A nanobody against the JetD C-terminal domain

A single phenylalanine, set in a helix among aspartates and arginines, is the most distinctive residue of this site on the bacterial Wadjet protein JetD C-terminal domain-containing protein. The binder is a nanobody. All structures and effects on binding described here are computed, and none has been tested by experiment.

The target sequence: MVIFGRGYHFEHWKNCTWLQKVDLRYWGDLDTHGFRILDQFRMIFPHTTSFLMDRNTLMQHEISWGDEPKPTTVELARLTPDEAVLYDDLRFNRIRRNLRLEQEFIRFGKIEEAVACI

The starting nanobody: QVQLVESGGGLVQPGGSLRLSCAASGFTSSIFMMGWYRQAPGKQRELVARFYIRYPNYYADSVKGRFTISGDNAKNTVYLQMNSLKPEDTAVYYCNARASSRGNPYSSDKYWGQGTQVTVSS

Computed backbone of the complex, before any changes:
């Protein structure tokens, strides 16, 4: 099951016991707030995997890079090592200042590969 | 028992140099990130530099060109070479490490040392 967008409604989900039993994938923007929402989501559902929020996806879509309006620098604990390093790249402007890749710019072929059921 | 032990702090004159060391022991998970934070009296703790295993290092703007972070994987040790020290570099310097959480690949744990005092004054 793939979860899109903002984490604003997470509080209503923590009483939903069936969500604890399914494989959850979170797909947000590749920016500092996208990783912050992933961290918040993992506080409720610890085994949530990120979806197309990796370095390869970011680097393959350079023509679609944009600027994040109000990036955050808060520390996040519930990231994998690769996610944490990429989050540091974004929040410390190691690649580009206020770098973001909005999920709407990710190619359809890449989406089909990532959601394909086995 | 997980430990981070800092050493190398002390008193130095402006323009001087110090080398801090942080030795990590007792880790059962892979450390993927180590760094140095500092806290001056009455200030918030701030990131100074981070060492990444397979990526370029990070430096705060206030220390770029003066400080160099490096690691020795064989000794589980990170170093901070501090050159051209200024009075505003006076602080307690804390070593920090992040390692994968045991049994949870989607989380990491943060660890802190006890701190080492660096004082830059005439």
């Amino acid at each position: 099951m793939v979860i899109f967008g903002r984490g604003y409604h997470f509080e209503h989900w923590k009483n939903c016991t069936w969500l604890q039993k399914v494989d959850l994938r979170y797909w947000g923007d590749l920016d500092t707030h996208g990783f912050r929402i992933l961290d918040q989501f993992r506080m409720i559902f610890p085994h949530t995997t990120s979806f197309l929020m990796d370095r390869n996806t970011l680097m393959q879509h350079e023509i679609s890079w944009g600027d994040e309006p109000k990036p955050t620098t808060v520390e996040l604990a519930r990231l994998t090592p690769d996610e944490a390093v990429l989050y540091d790249d974004l929040r410390f402007n190691r690649i580009r200042r206020n770098l973001r890749l909005e999920q709407e710019f990710i190619r359809f072929g890449k989406i089909e590969e990532a959601v394909a059921c086995i | 028992q997980v430990q981070l032990v800092e050493s190398g702090g002390g008193l130095v004159q402006p323009g001087g140099s110090l080398r801090l060391s942080c030795a990590a022991s007792g880790f059962t998970s892979s450390i993927f990130m180590m760094g140095w934070y500092r806290q001056a009296p009455g200030k918030q703790r701030e990131l100074v530099a981070r060492f990444y295993i397979r990526y370029p290092n990070y430096y705060a703007d206030s220390v770029k060109g003066r400080f160099t972070i490096s690691g020795d994987n064989a000794k589980n040790t990170v170093y901070l070479q501090m050159n051209s020290l200024k009075p505003e570099d006076t602080a307690v310097y804390y070593c920090n490490a992040r390692a994968s959480s045991r049994g949870n690949p989607y989380s990491s744990d943060k660890y802190w040392g006890q701190g080492t005092q660096v004082t830059v004054s005439s």

Residues are numbered sequentially along each chain, without an antibody numbering scheme. Every substitution is in the nanobody, and each design is made from, and compared with, the best design so far.

1. What does F32->Y + R50->K + S107->T do? Predicted binding is reduced, and the starting design stays. There, the nanobody's F32 in CDR1 rests on target P81 and A84, R50 in CDR2 forms salt bridges with target E75 and D88, and S107 in CDR3 hydrogen-bonds to the backbone of target A77. Lysine keeps the charge but lacks arginine's broad, forked tip, which may matter for reaching both acids. The variant cannot be placed reliably on the target, however, so the cause is open.

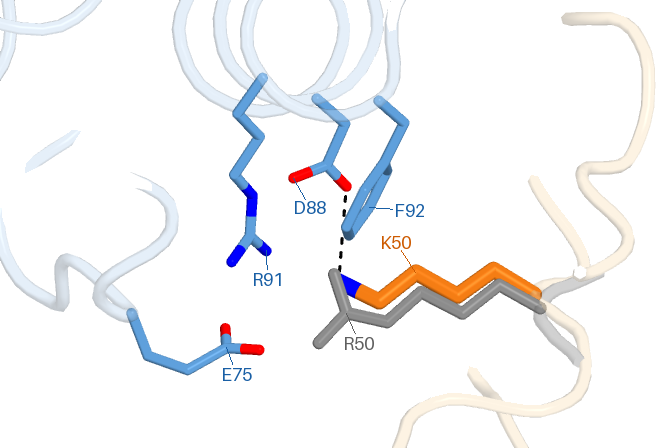
R50->K near target E75, D88, R91 and F92, with the old side chain gray, the new one orange and target residues blue. Each close-up shows one of several predicted models, with close polar atoms joined by dashes; the text goes by what most predictions agree on, which may be fewer bonds.

2. How does N57->D fare? Predicted binding is essentially unchanged, and the substitution is not kept. The nanobody's N57 in CDR2 only grazes target R94. Aspartate could in principle pair with that arginine, but the modeled complex is too uncertain to show whether it does.

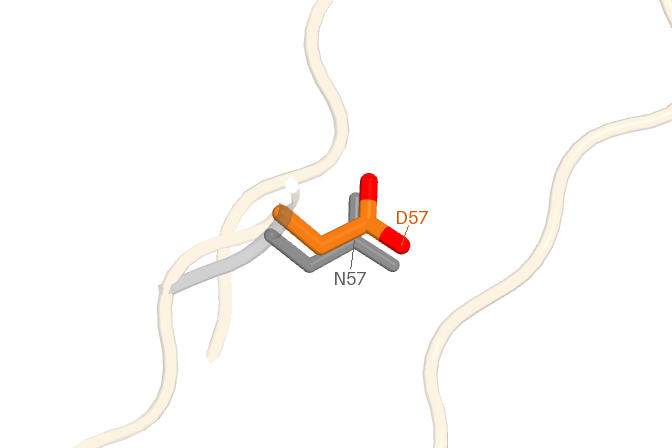
N57->D, with no target residue close enough to be drawn.

3. What comes of Y58->P + S107->D + K110->R? The predicted effect is negative, so the start remains the best design so far. Proline removes the CDR2 ring that lies against target F92, and aspartate cannot donate a hydrogen bond to the target's backbone as serine can. The nanobody's K110 in CDR3 hardly reaches target E75 to begin with. Either loss could matter, but no dependable pose is available to check.

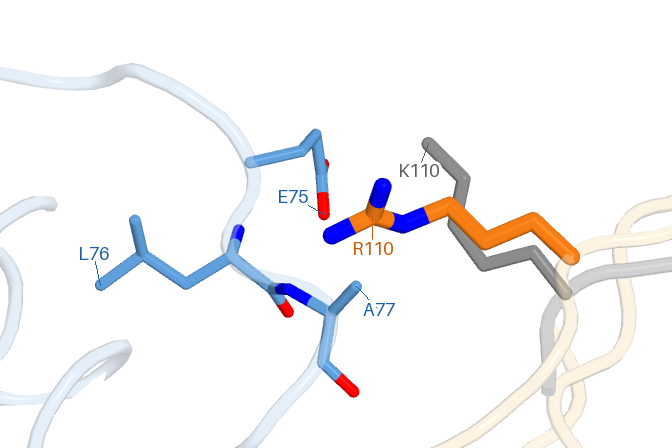
K110->R near target E75, L76 and A77.

4. What happens with R50->K + S108->R? The pair is predicted to be damaging and is dropped. The nanobody again gives up the arginine bridging target E75 and D88, while a long, charged side chain replaces S108, which hydrogen-bonds to the backbone of target A77. Both designs with lysine at 50 fall behind, but each has other substitutions and an uncertain pose, so lysine is only a suspect.

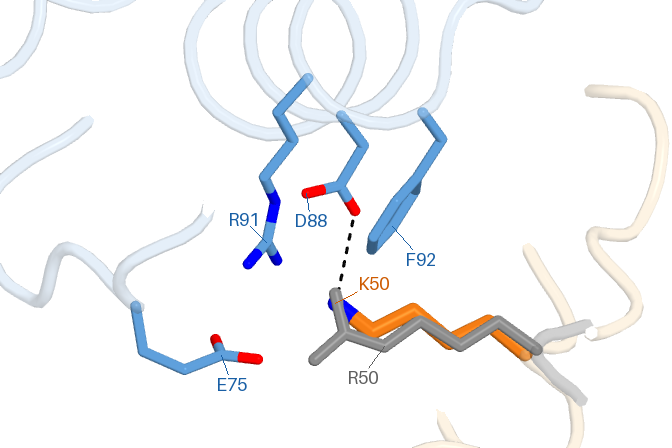
R50->K near target E75, D88, R91 and F92.

5. Where does N57->L + Y58->K lead? Predicted binding is reduced, and the starting design stands. Position 57 has little contact to lose, whereas the nanobody's Y58 covers target F92. Lysine would remove that aromatic contact and bring positive charge near target R94. This is a plausible cost, though the model settles on no clear arrangement.

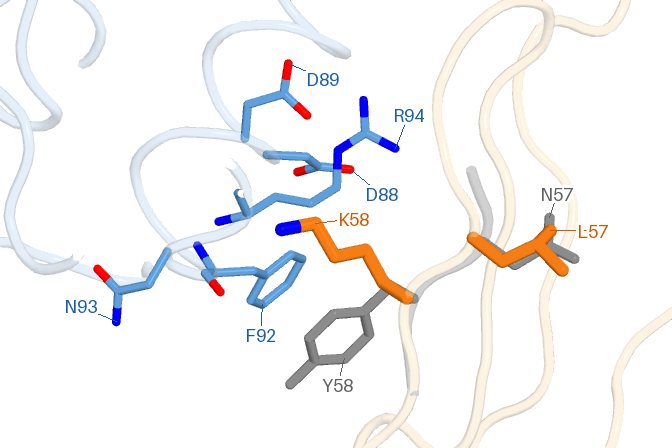
Y58->K + N57->L laid onto the earlier design's pose, near target D88, D89, F92 and R94.

6. What is the effect of Y106->N + S107->T + S108->F? Predicted binding is improved, and this becomes the best design so far. In CDR3, Y106 lies against target R42, H47, T49 and T80. Asparagine keeps the R42 contact, hydrogen-bonds to the backbone of target P46 and T48, and pairs its own backbone with that of target L79. The nanobody's T107 retains the hydrogen bond to target A77, and F108 adds nonpolar contact with target A77, L79 and A84.

A small amide seems to suit the exposed loop backbone, and a ring the greasy patch beside it, though their shares of the gain cannot be separated. The improvement comes despite lost hydrogen bonds from nanobody Y37 to target E75 and from nanobody R98 to target L76.

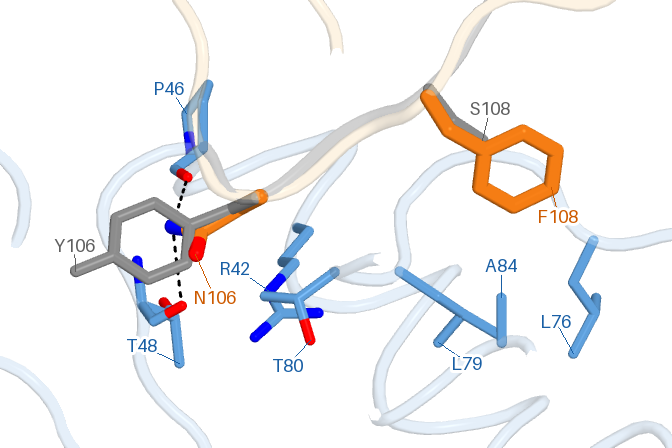
Y106->N + S108->F near target R42, P46, T48, L79 and A84.

7. How does M33->A + N57->P turn out? The predicted effect is positive, and both substitutions are carried forward. The nanobody's position 33 in CDR1 has no stable contact before or after, and position 57 still just brushes target R94. Elsewhere, nanobody R54 gains a salt bridge to target D82, while nanobody R50 loses its contacts with target E75 and F92. Proline may stiffen CDR2, but the contacts do not explain the gain.

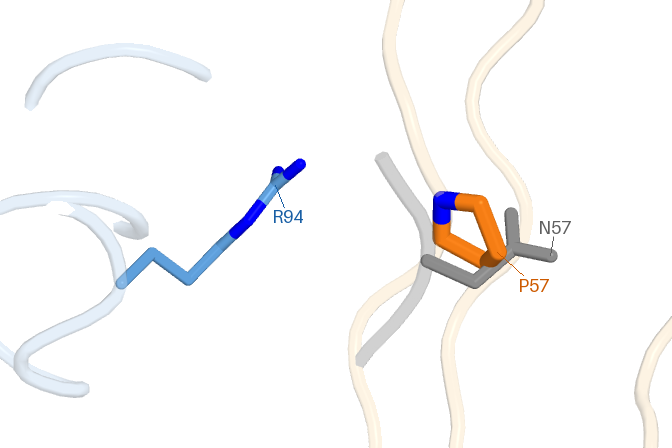
N57->P near target R94.

8. What does Y55->N do? It is predicted to be advantageous and joins the best design so far. The nanobody's Y55 in CDR2 touches target R55 and V85 and hydrogen-bonds to target D82, while asparagine keeps only the V85 contact. As the sole substitution it earns the credit, yet it touches less of the target. A compact polar side chain may fit this charged edge more easily, although the contacts alone give no reason.

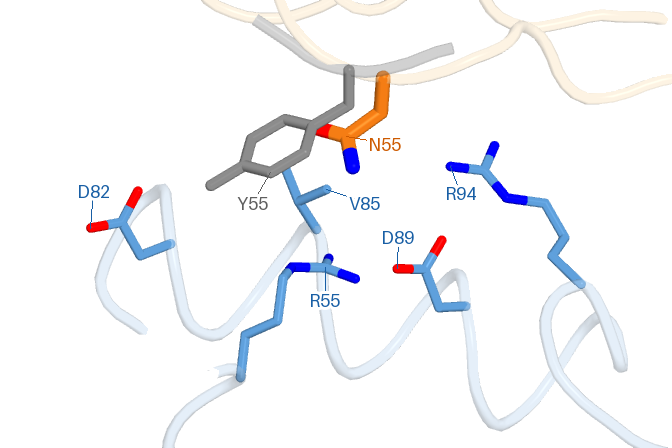
Nanobody Y55->N near target R55, D82, V85, D89 and R94.

9. What follows from R54->D + Y58->N? Predicted binding is improved, making this the best design so far. In this comparison, neither residue at nanobody position 54 holds a steady contact. At 58, tyrosine touches only target F92, whereas asparagine nestles against target D88, F92 and R94 and hydrogen-bonds to target D89. The nanobody's framework K64 also gains a hydrogen bond to the backbone of target F92. The smaller side chain probably lets CDR2 settle against the helix, though the charge reversal at 54 may contribute.

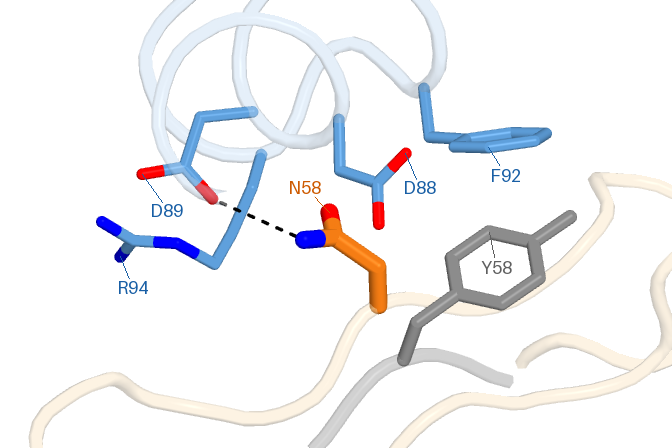
Y58->N near target D88, D89, F92 and R94.

10. How does F32->L + F108->L fare? The predicted effect is strongly negative, and design 9 is retained. The nanobody's F32 covers target P81 and V85, and its F108 covers target A77 and A84. Leucine is also hydrophobic, but may be too small to fill the space over these short side chains. With no trustworthy pose, the loss cannot be pinned on either position.

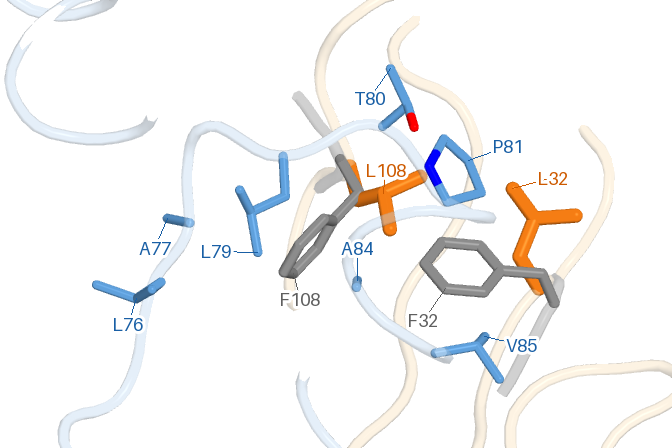
F108->L + F32->L laid onto the earlier design's pose, near target A77, P81, A84 and V85.

11. What comes of N58->Y + N106->Y + K110->D? Predicted binding is greatly reduced, so none is kept. Back at nanobody position 58, tyrosine touches only target F92 and gives up the hydrogen bond to target D89, which nanobody N55 also loses. At 106, tyrosine lies on target R42, H47 and T49 but lacks the bonds to the backbone of target P46 and T48. Nanobody D110 loses a faint contact with target A77. The result fits the idea that the asparagines' hydrogen bonds are worth more than aromatic bulk, without isolating either.

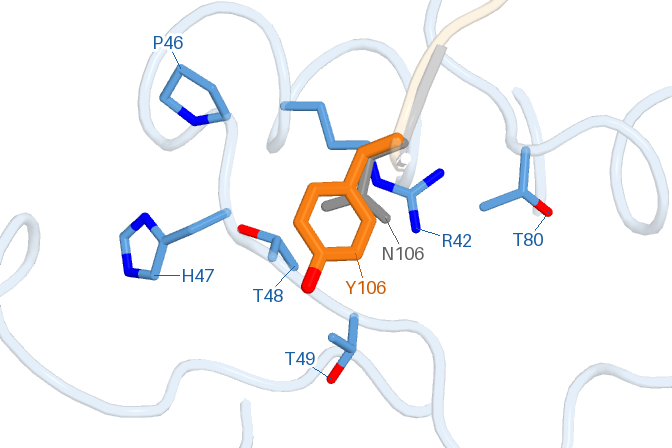
N106->Y near target R42, P46, H47, T48 and T49.

12. What happens with F32->H + Y52->R? The pair is predicted to be severely damaging, and design 9 stays. Histidine puts a more polar ring where the nanobody meets target P81 and V85. Arginine replaces the CDR2 tyrosine that both lies on target V85 and hydrogen-bonds to target D88. Although a salt bridge with D88 looks possible, no convincing complex emerges, and poorer cover of the nonpolar patch is one possible reason.

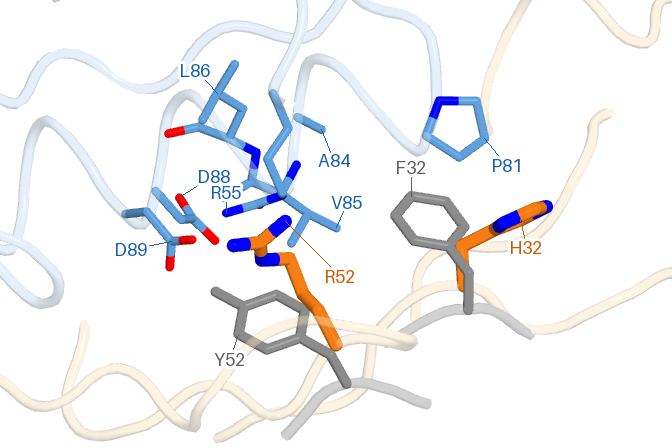
Y52->R + F32->H laid onto the earlier design's pose, near target P81, A84, V85 and D88.

13. Where does N55->T + P56->L + N106->T lead? Predicted binding is sharply reduced, and the set is discarded. In the best design so far, nanobody N55 touches target V85 and hydrogen-bonds to target R55 and D89. Threonine trades all this for a bond to target R94, a residue that nanobody L56 touches just as proline does. At 106, threonine keeps the bond to the backbone of target P46 but misses T48. Its short hydroxyl side chain seems unable to span what an amide can, and losing proline may also loosen CDR2.

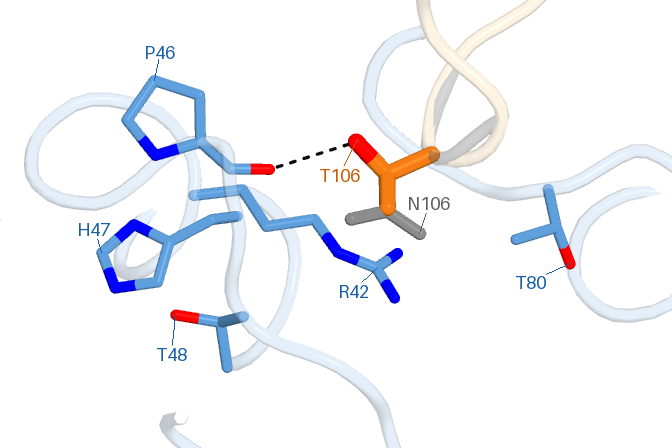
N106->T near target R42, P46, H47 and T48.

14. What is the effect of F32->L + R50->G + Y52->W? The predicted effect is negative by a wide margin, leaving design 9 in place. The nanobody's L32 scarcely reaches target P81 and leaves V85, and G50 gives up the salt bridge to target D88. Nanobody W52 still hydrogen-bonds to D88 and lies on target A84 and V85, but nanobody N55 and N58 both lose their bonds to target D89. The damage appears to spread across the helix contact, with no single substitution clearly responsible.

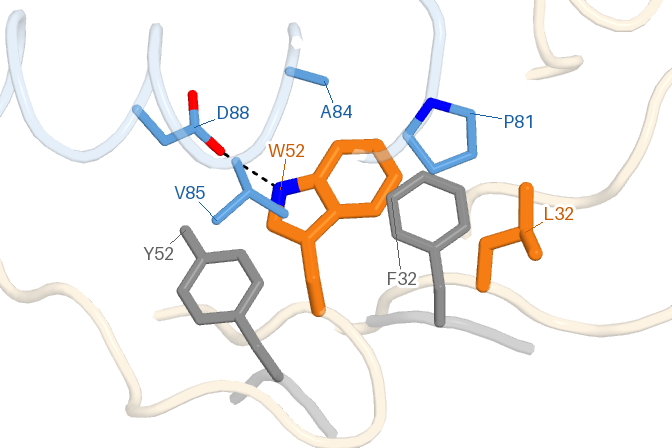
Y52->W + F32->L near target P81, A84, V85 and D88.

15. How does N55->W + N58->I + P105->Y turn out? These substitutions are predicted to be highly damaging and are not adopted. The nanobody's W55 touches target R55, V85 and R94 and still bonds to target D89, but no longer to target R55. Isoleucine at 58 keeps asparagine's neighbors yet cannot hydrogen-bond to D89. In CDR3, Y105 loses proline's light touch on target T80 and P81. Nanobody F32 also leaves target V85, while nanobody R50 regains its salt bridge to target E75. Added bulk seems a poor substitute for the polar bonds.

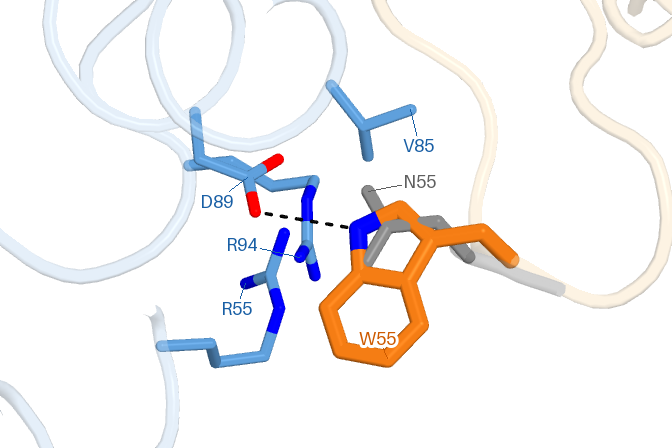
Nanobody N55->W near target R55, V85, D89 and R94.

16. What does F32->L + P56->S + F108->M do? Predicted binding is much reduced, and design 9 is kept. The nanobody again loses the rings over target P81, V85, A77 and A84, along with the proline against target R94. Flexible methionine may not replace a flat ring, but the pose is too doubtful to confirm that reading.

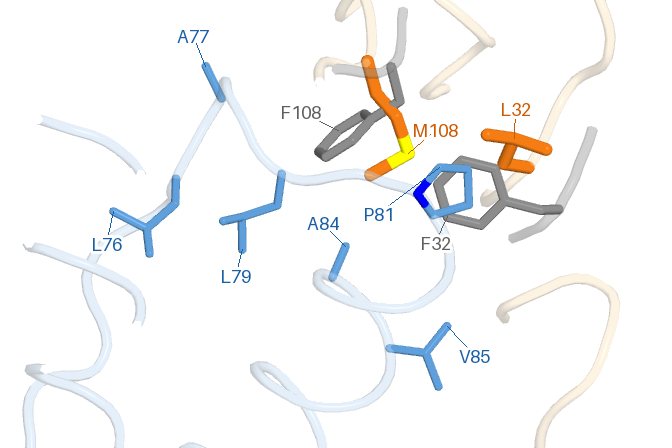
F108->M + F32->L laid onto the earlier design's pose, near target A77, P81, A84 and V85.

Design 9 is the best overall, with a confidently modeled interface and predicted binding greatly improved over the start. It carries M33->A + R54->D + Y55->N + N57->P + Y58->N + Y106->N + S107->T + S108->F.

The final sequence: QVQLVESGGGLVQPGGSLRLSCAASGFTSSIFAMGWYRQAPGKQRELVARFYIDNPPNYADSVKGRFTISGDNAKNTVYLQMNSLKPEDTAVYYCNARASSRGNPNTFDKYWGQGTQVTVSS

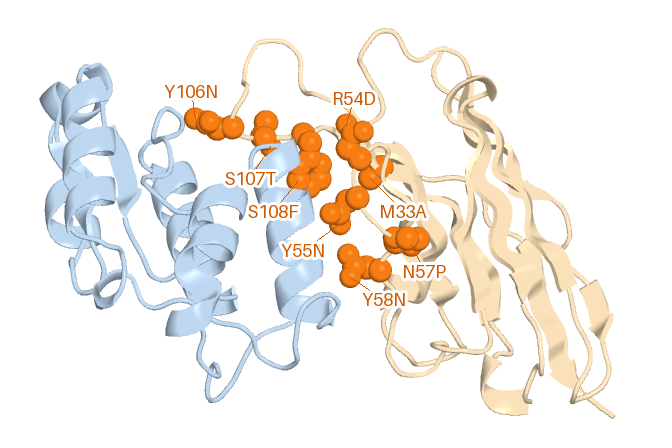
The final complex, with the target pale blue, the nanobody pale orange and side chains that differ from the start as orange spheres.

So what does this target want from a binder? The predictions favor phenylalanine at nanobody positions 32 and 108, over the nonpolar patch of target A77, P81, A84 and V85. They favor asparagine at 55 and 58, bonding to target D89, and at 106, bonding to the loop backbone at target P46 and T48, with nanobody T107 holding the backbone of target A77. The target's acids D88 and E75 are met by the nanobody's arginines at 50 and 98 and tyrosines at 52 and 37, while target F92 is flanked by nanobody L47, N58 and K64.

The predictions argue against shrinking the two phenylalanines or making F32 more polar, against replacing R50, Y52 or P56 in the nanobody, and against putting bulky or purely nonpolar side chains in place of those three asparagines. Only Y55->N among the gains was tested alone, so the other preferences are inferred from combined substitutions.